Substitutions in an antibody Fv directed at thioredoxin

The binder, an antibody Fv, covers the face of thioredoxin that surrounds its active-site cysteine motif. This surface joins the charged start of a helix to a methionine-bearing loop and a neighboring strand and loop.

Target sequence: MEIKILGVGCPKCERVEENVKKVIDDIGIHAEVEKVTDIVDMMKYGVMMTPALVVNNETKCQGRVPSIEEIKGWFQI

Starting binder: VH: QVQLVQSGAEVKKPGASVKVSCKASGYTFTAHNINWVRQAPGQGLEWMGWIYPWDDATDYAQKVQGRVTMTADTSTSTAYMDLRSLRSDDTAVYYCARLNGDDILYGLDVWGQGTTVTVSS VL: DIVMTQTPLSLSVTPGQPASISCKSSQSLTSKKGITGLYWYLQKPGQPPQLLIYEGSNRASGVPDRFSGSGSGTDFTLKISRVEAEDVGIYYCMQDAYIHDTFGQGTKVEIK

Folding the sequences together gives this model.
Amino acid sequence: MEIKILGVGCPKCERVEENVKKVIDDIGIHAEVEKVTDIVDMMKYGVMMTPALVVNNETKCQGRVPSIEEIKGWFQI
Amino acid sequence: QVQLVQSGAEVKKPGASVKVSCKASGYTFTAHNINWVRQAPGQGLEWMGWIYPWDDATDYAQKVQGRVTMTADTSTSTAYMDLRSLRSDDTAVYYCARLNGDDILYGLDVWGQGTTVTVSS
Amino acid sequence: DIVMTQTPLSLSVTPGQPASISCKSSQSLTSKKGITGLYWYLQKPGQPPQLLIYEGSNRASGVPDRFSGSGSGTDFTLKISRVEAEDVGIYYCMQDAYIHDTFGQGTKVEIK
Repeated sequence: MEIKILGVGCPKCERVEENVKKVIDDIGIHAEVEKVTDIVDMMKYGVMMTPALVVNNETKCQGRVPSIEEIKGWFQI
Repeated sequence: QVQLVQSGAEVKKPGASVKVSCKASGYTFTAHNINWVRQAPGQGLEWMGWIYPWDDATDYAQKVQGRVTMTADTSTSTAYMDLRSLRSDDTAVYYCARLNGDDILYGLDVWGQGTTVTVSS
Repeated sequence: DIVMTQTPLSLSVTPGQPASISCKSSQSLTSKKGITGLYWYLQKPGQPPQLLIYEGSNRASGVPDRFSGSGSGTDFTLKISRVEAEDVGIYYCMQDAYIHDTFGQGTKVEIK
């Protein structure tokens, strides 16, 4: 499972990182987590608003912090 | 020019519902979330929740969780806040405000004029 | 649940004198990259709130330079170098560093 967290290091970007790590720990999955801070790299995922979460090359949300429950749903599929 | 225009004042009885509208203009409606903030008479600002028109995601303050629904209509660039099971302590001025989330986080930079909701028996 | 605590809750200021308002958060609002999710608003009598300071220390467009914000982490300050009659109102700090936004209690500034 490939997980990308898109953002420039704002406080909400850190909340996304925290929530992703918590879900990984809670459900016990193996995942590769990458932080993407380069605007050009973000654009190839169709993201114009940060923070964003991309799972297996699919943008799941942008411009907000997703809840733990949302992230669990995205990681189980 | 960026503008948020809210619906008019409402008088309600306890147990009723109210739906306040917030029409946006002058910016890309789906690019920023809309926050709802209320202010009871003589009191401070209380955040109620937000809706993000891009994906209709919402998050609500604990105090109103279960009684509030926030929606957005992208065809009219209008956000709505529906508060149900009204109580007298829901009497307040209700504001919508845009959270500007461009590259720089400018905060709630544009506010509606406010909608007074009075809940009385 | 981020608690924002303002002090004082009320100020009475002689025109032309400085004013200082403190805002403390229950958790850090500053990222490791130094970006701060702390905002200041002024609500003048009979008006909706208006943005004064964003990201801890940056003045919003049209805000006079007598207003300044400072601080990081959990401790923040708004200063007005010389209070004018048009500065009367209630000042709020707000955090936007977590999933929901929270406001301080407000500080009422009056001219005596």

All structures and binding effects here are computed, not measured, and may be mistaken. Binder residues carry H: for the heavy chain or L: for the light chain, target residues have no prefix, and numbering runs sequentially along each chain. Initially, the light chain lies over G9 to R15 and V65, while CDR-H2 meets M49 and C61 to R64. Each candidate is built from and compared with the current lead, at first the starting binder.

The first candidate combines L:G37->Y in CDR-L1, where glycine grazes P11, with L:Y98->L in CDR-L3, where tyrosine rests on R15. Once these are introduced, the predicted interaction weakens greatly, and both are dropped. The binder cannot be placed reliably. Crowding near P11 or loss of the ring against R15 could be responsible.

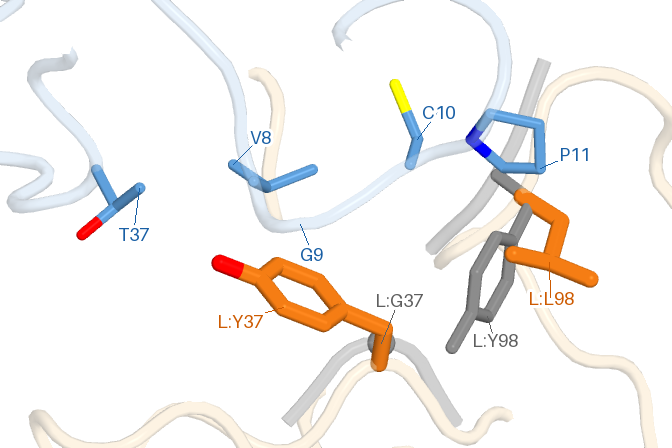
L:G37->Y and L:Y98->L are shown with V8 to P11 and T37, with old side chains gray, new ones orange and target residues blue. In every panel, a dashed line is a polar contact in that particular model; the text follows the consensus of the predictions, so the two can differ.

The next candidate carries H:D55->L in CDR-H2 and L:D96->S in CDR-L3, replacing aspartates that form salt bridges with R64 and K12, respectively. Predicted binding is greatly diminished, and the lead stands. No dependable arrangement emerges. Removing both charge pairs may cost too much, though their separate importance is untested here.

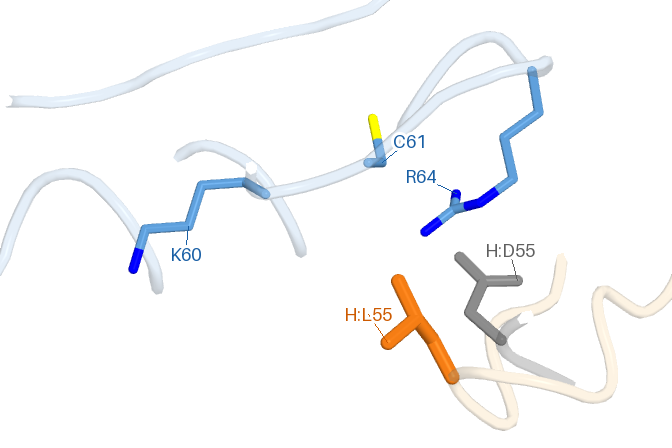
H:D55->L is shown with K60, C61 and R64.

H:D103->N changes a CDR-H3 aspartate that has no lasting contact with the target. If it is made, binding is predicted to be better, and this candidate becomes the current lead. The asparagine lies against I39. A neutral amide is probably easier than a carboxylate to withdraw from water beside a hydrophobic side chain.

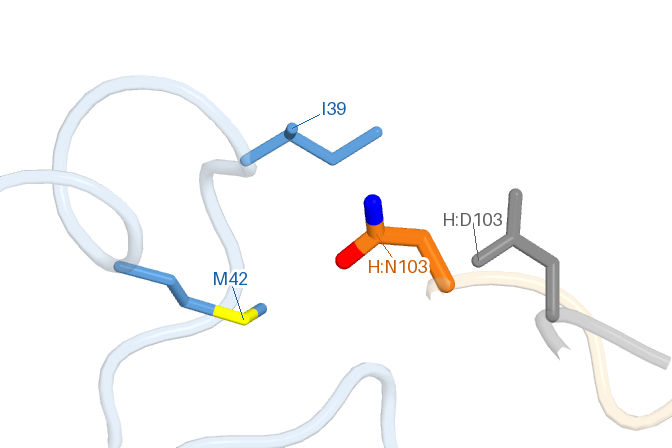
H:D103->N is shown with I39 and M42.

L:A97->V enlarges a CDR-L3 alanine that touches P11 and hydrogen-bonds through its backbone to R15. Once it is introduced, the modelled interaction weakens, so alanine stays. Valine touches both P11 and R15, but the hydrogen bond is gone. Its branched side chain may keep the loop from settling closely against the helix.

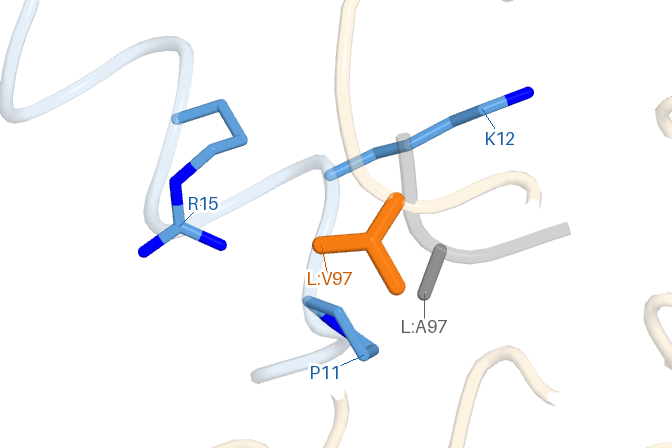
L:A97->V is shown with P11, K12 and R15.

H:A31->K alters a CDR-H1 contact with M48, while L:S31->T alters a CDR-L1 serine that hydrogen-bonds to the G9 backbone and touches C10, P11 and E14. This mutant's predicted binding is diminished, and it is set aside. Lysine meets M49 instead, threonine retains the serine's contacts, and H:Y52 gains a hydrogen bond to the Q62 backbone. These contacts do not explain the decline.

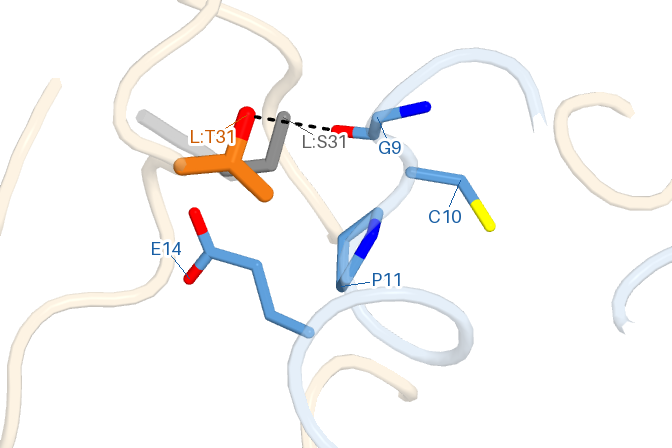
L:S31->T is shown with G9, C10, P11 and E14.

H:H32->F replaces a CDR-H1 histidine lying on M49, and H:G101->D replaces a CDR-H3 glycine that brushes M49 and T50. If both are made, binding is expected to be far poorer, and neither is kept. The new geometry is uncertain. A charged side chain may fit badly beside the methionine loop, but the phenylalanine could also contribute.

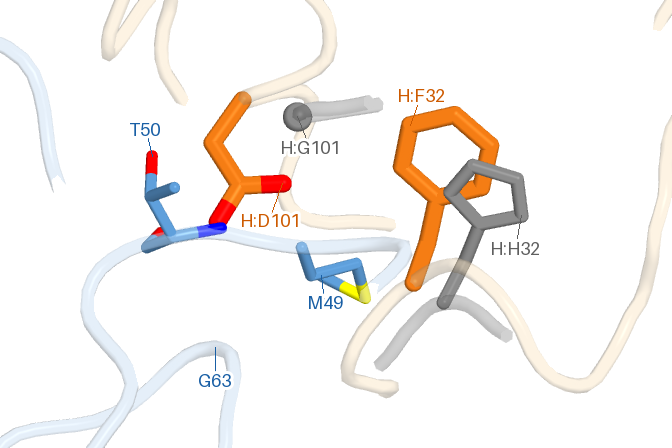
H:G101->D and H:H32->F are shown with M49, T50 and G63.

L:D101->Y replaces a CDR-L3 aspartate in marginal contact with K12. Once it is introduced, the computed interaction weakens sharply, and the lead is unchanged. The model finds no convincing complex. In this version of the binder, the ring may lack a suitable way to sit beside the lysine.

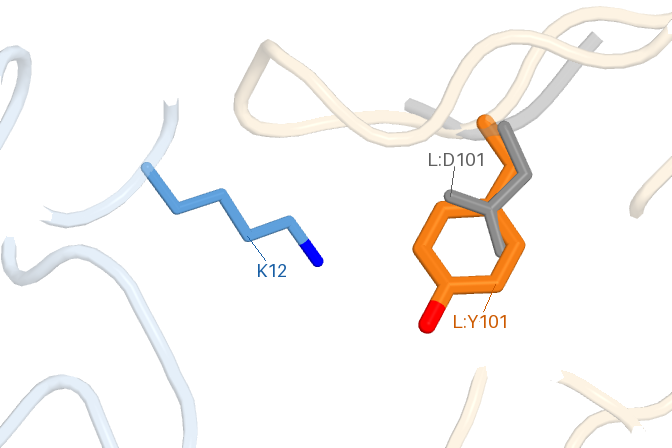
L:D101->Y is shown with K12.

L:I99->N puts a polar residue where a CDR-L3 isoleucine rests on V65. Predicted binding is roughly preserved, and the lead keeps isoleucine. Asparagine only skims V65, which suggests that this hydrophobic contact contributes little.

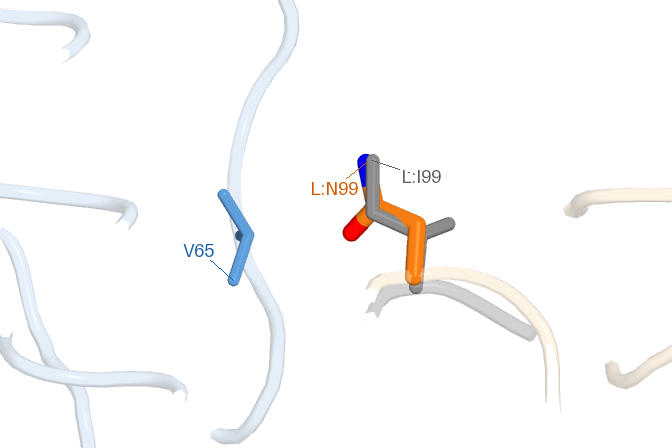
L:I99->N is shown with V65.

L:S31->D places a charge at the serine that bonds to the G9 backbone and sits against C10, P11 and E14. If it is made, binding is predicted to be much poorer, so serine remains. No contacts can be assigned with confidence. Repulsion from E14 and loss of the hydroxyl donor are plausible causes.

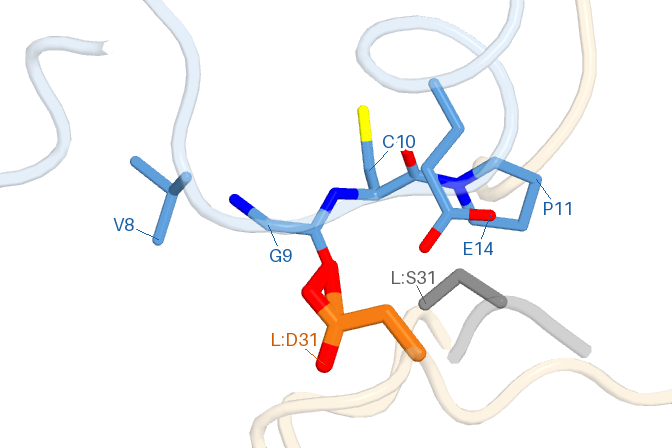
L:S31->D is shown with V8 to P11 and E14.

Another candidate pairs H:N100->Y, at a CDR-H3 position with no steady contact, with L:I99->N, at the isoleucine on V65. Once both are introduced, the predicted interaction strengthens, and the pair enters the current lead. L:N99 now touches V65 and hydrogen-bonds to its backbone, H:Y100 grazes M49, and H:L99 settles against M49. The contacts of H:Y52 with M49 and H:L105 with C10 disappear, as does the bond from L:A97 to R15. Since L:I99->N alone makes little difference, the tyrosine probably matters, alone or with the asparagine, perhaps by shifting how the loops sit.

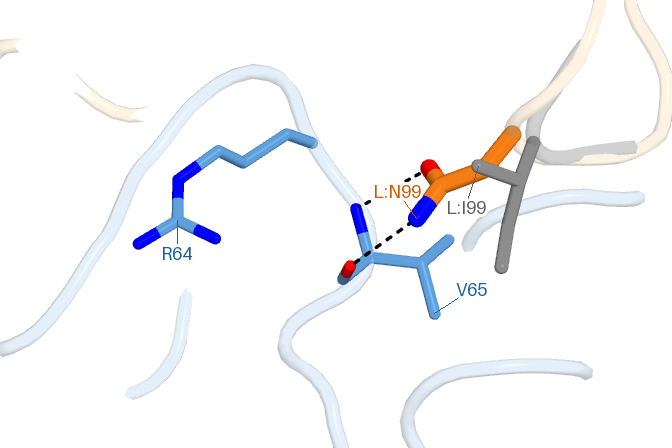
L:I99->N is shown with R64 and V65.

L:I35->L reshapes a CDR-L1 side chain covering V8, C10 and P11, and L:A97->L enlarges the alanine on P11. The mutant's computed binding is severely diminished, and the lead stands. Its position on the target is unresolved. The earlier valine result points to crowding at L:A97, although a cost at L:I35 cannot be excluded.

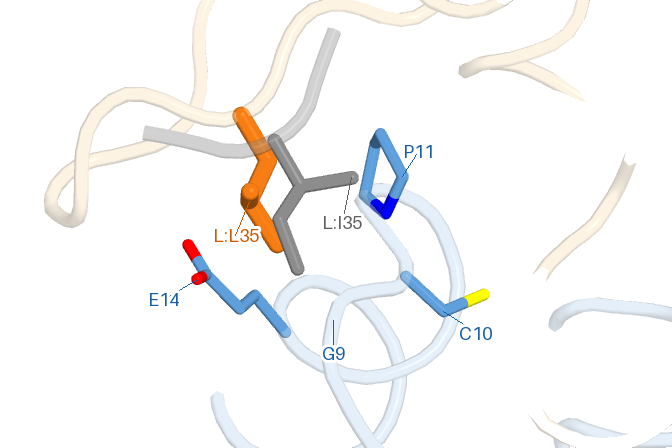
L:I35->L is shown with G9, C10, P11 and E14.

H:N103->D restores the charge at a residue that now touches V8, while L:I35->Y replaces the isoleucine over V8, C10 and P11. If both are made, binding is expected to be comparable, and neither is adopted. Aspartate meets I39, tyrosine covers V8, G9 and C10, and H:L105 reaches K12. Either both substitutions are tolerated here, or one offsets the other.

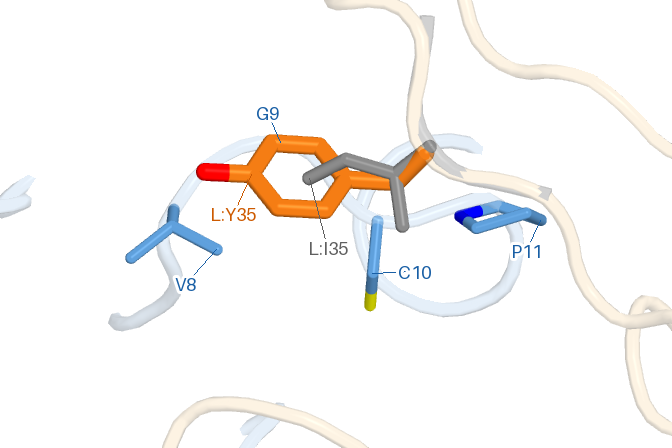
L:I35->Y is shown with V8, G9, C10 and P11.

H:A31->M lengthens the alanine on M48, and H:Y52->Q replaces the CDR-H2 ring on Q62. Once they are introduced, the modelled interaction persists almost unaltered, and the lead is retained. Methionine still touches M48, and glutamine hydrogen-bonds to the Q62 backbone. H:W54 exchanges C61 for M49, while H:N103 gains M42 and L:I35 gains G9. The new polar contact may roughly make up for the lost ring.

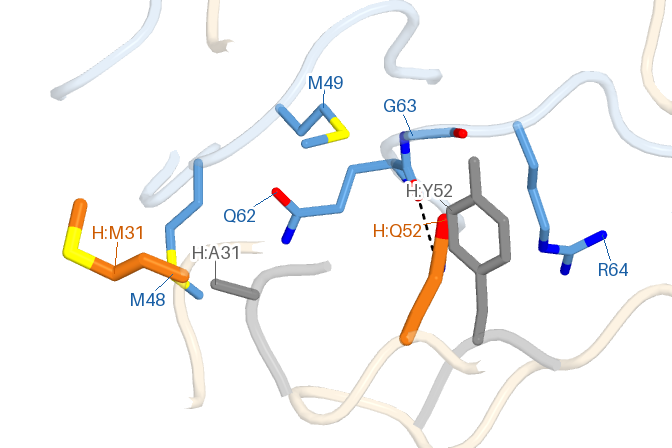
H:Y52->Q and H:A31->M are shown with M48, M49 and Q62 to R64.

H:L99->Q makes a CDR-H3 contact with M49 polar, and L:D96->Y replaces the aspartate paired with K12. Predicted binding is greatly diminished, and both are discarded. Glutamine scarcely reaches M49, while tyrosine lies on K12 and bonds to the G63 backbone. L:D101 takes over the K12 salt bridge and H:Y52 regains M49, but the H:D55 bridge to R64 and the backbone bond between H:D102 and T50 are lost. A looser hold of CDR-H3 on the methionine loop may outweigh the gains, though neither substitution is tested alone.

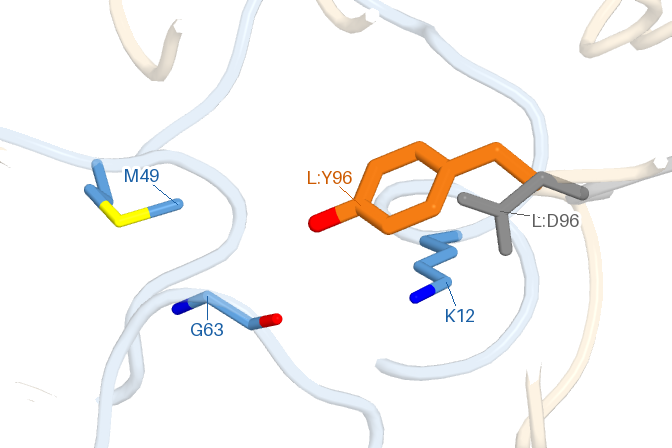
L:D96->Y is shown with K12, M49 and G63.

L:A97->Y puts an aromatic ring in place of the methyl group against P11. If it is made, binding is predicted to be far poorer, and alanine stays. The complex cannot be modelled with confidence. Together with the valine and leucine candidates, this suggests that there is little spare room against the helix.

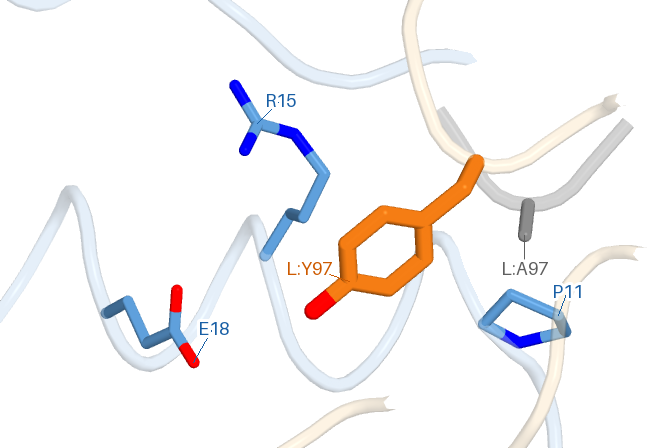
L:A97->Y is shown with P11, R15 and E18.

L:G37->A adds a methyl group to the glycine grazing P11, and L:D101->Y replaces an aspartate that now has no stable contact. Once both are introduced, the predicted interaction strengthens, and this candidate becomes the current lead. Alanine rests on P11, and tyrosine lies along K12 and hydrogen-bonds to it. H:N33 and H:Y52 gain M49, the backbone-to-backbone bond with T50 passes from H:D102 to H:G101, and H:D55 and H:A57 lose R64. The methyl may fill a gap too small for the tyrosine tried there earlier. Because L:D101->Y alone fares much worse in an earlier lead, its effect seems to depend on L:A37 or the intervening substitutions.

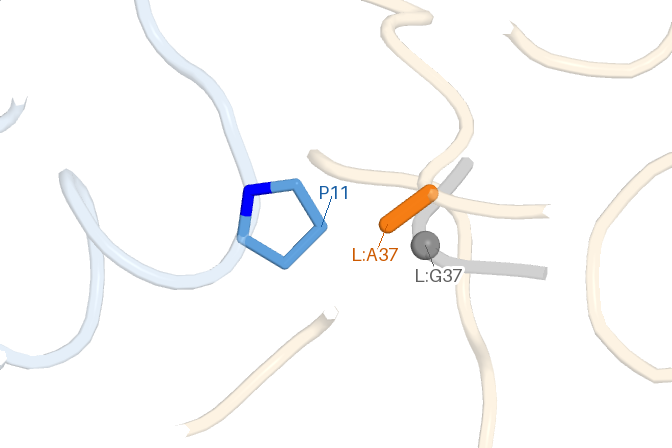
L:G37->A is shown with P11.

L:S31->F and L:N99->W put large rings in place of residues that hydrogen-bond to the backbones of G9 and V65, respectively. This mutant's predicted binding is greatly diminished, and it is not kept. No trustworthy placement is found. Lost hydrogen bonds or added bulk at either site could account for this.

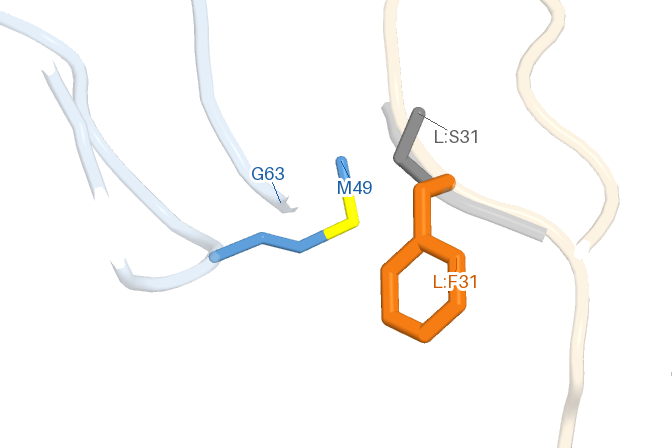
L:S31->F is shown in a view that includes M49 and G63.

The best design overall carries H:N100->Y, H:D103->N, L:G37->A, L:I99->N and L:D101->Y. Its predicted binding is far better than that of the starting binder, and its interface is modelled with moderate confidence.

Final binder: VH: QVQLVQSGAEVKKPGASVKVSCKASGYTFTAHNINWVRQAPGQGLEWMGWIYPWDDATDYAQKVQGRVTMTADTSTSTAYMDLRSLRSDDTAVYYCARLYGDNILYGLDVWGQGTTVTVSS VL: DIVMTQTPLSLSVTPGQPASISCKSSQSLTSKKGITALYWYLQKPGQPPQLLIYEGSNRASGVPDRFSGSGSGTDFTLKISRVEAEDVGIYYCMQDAYNHYTFGQGTKVEIK

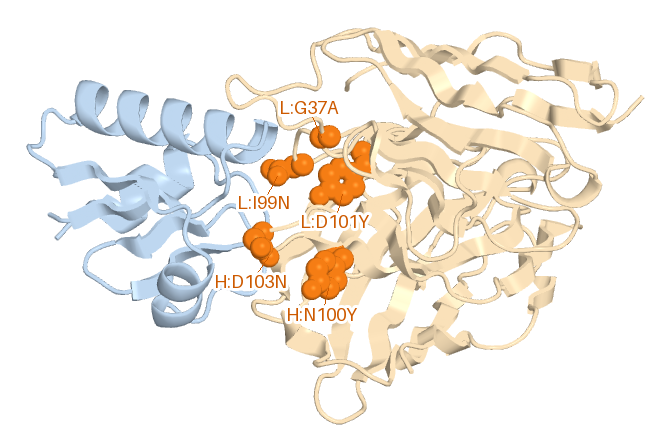
The final complex is shown with the target pale blue, the binder pale orange and the side chains that differ from the start as orange spheres.

Against this target, the predictions favor small side chains around P11: serine at L:31 to bond with the G9 backbone, and alanine at L:37 and L:97. L:I35 covers V8 to C10, where tyrosine also appears tolerable. At the methionine loop, they favor hydrophobic cover from H:W54 and H:L99, with H:G101 pairing backbones with T50 and a neutral H:N103 beside I39. H:Y100 together with L:N99, which bonds to the V65 backbone, is favored as a pair. So is L:A37 with L:Y101, which engages K12. H:W50 stays against R64, while the salt bridge to that arginine appears dispensable.

The predictions argue against enlarging L:A97 or putting an acid at L:S31. Less certainly, because the evidence comes from paired substitutions, they also discourage rings at L:31 and L:37, added polarity at H:L99 and H:G101, and replacing L:D96.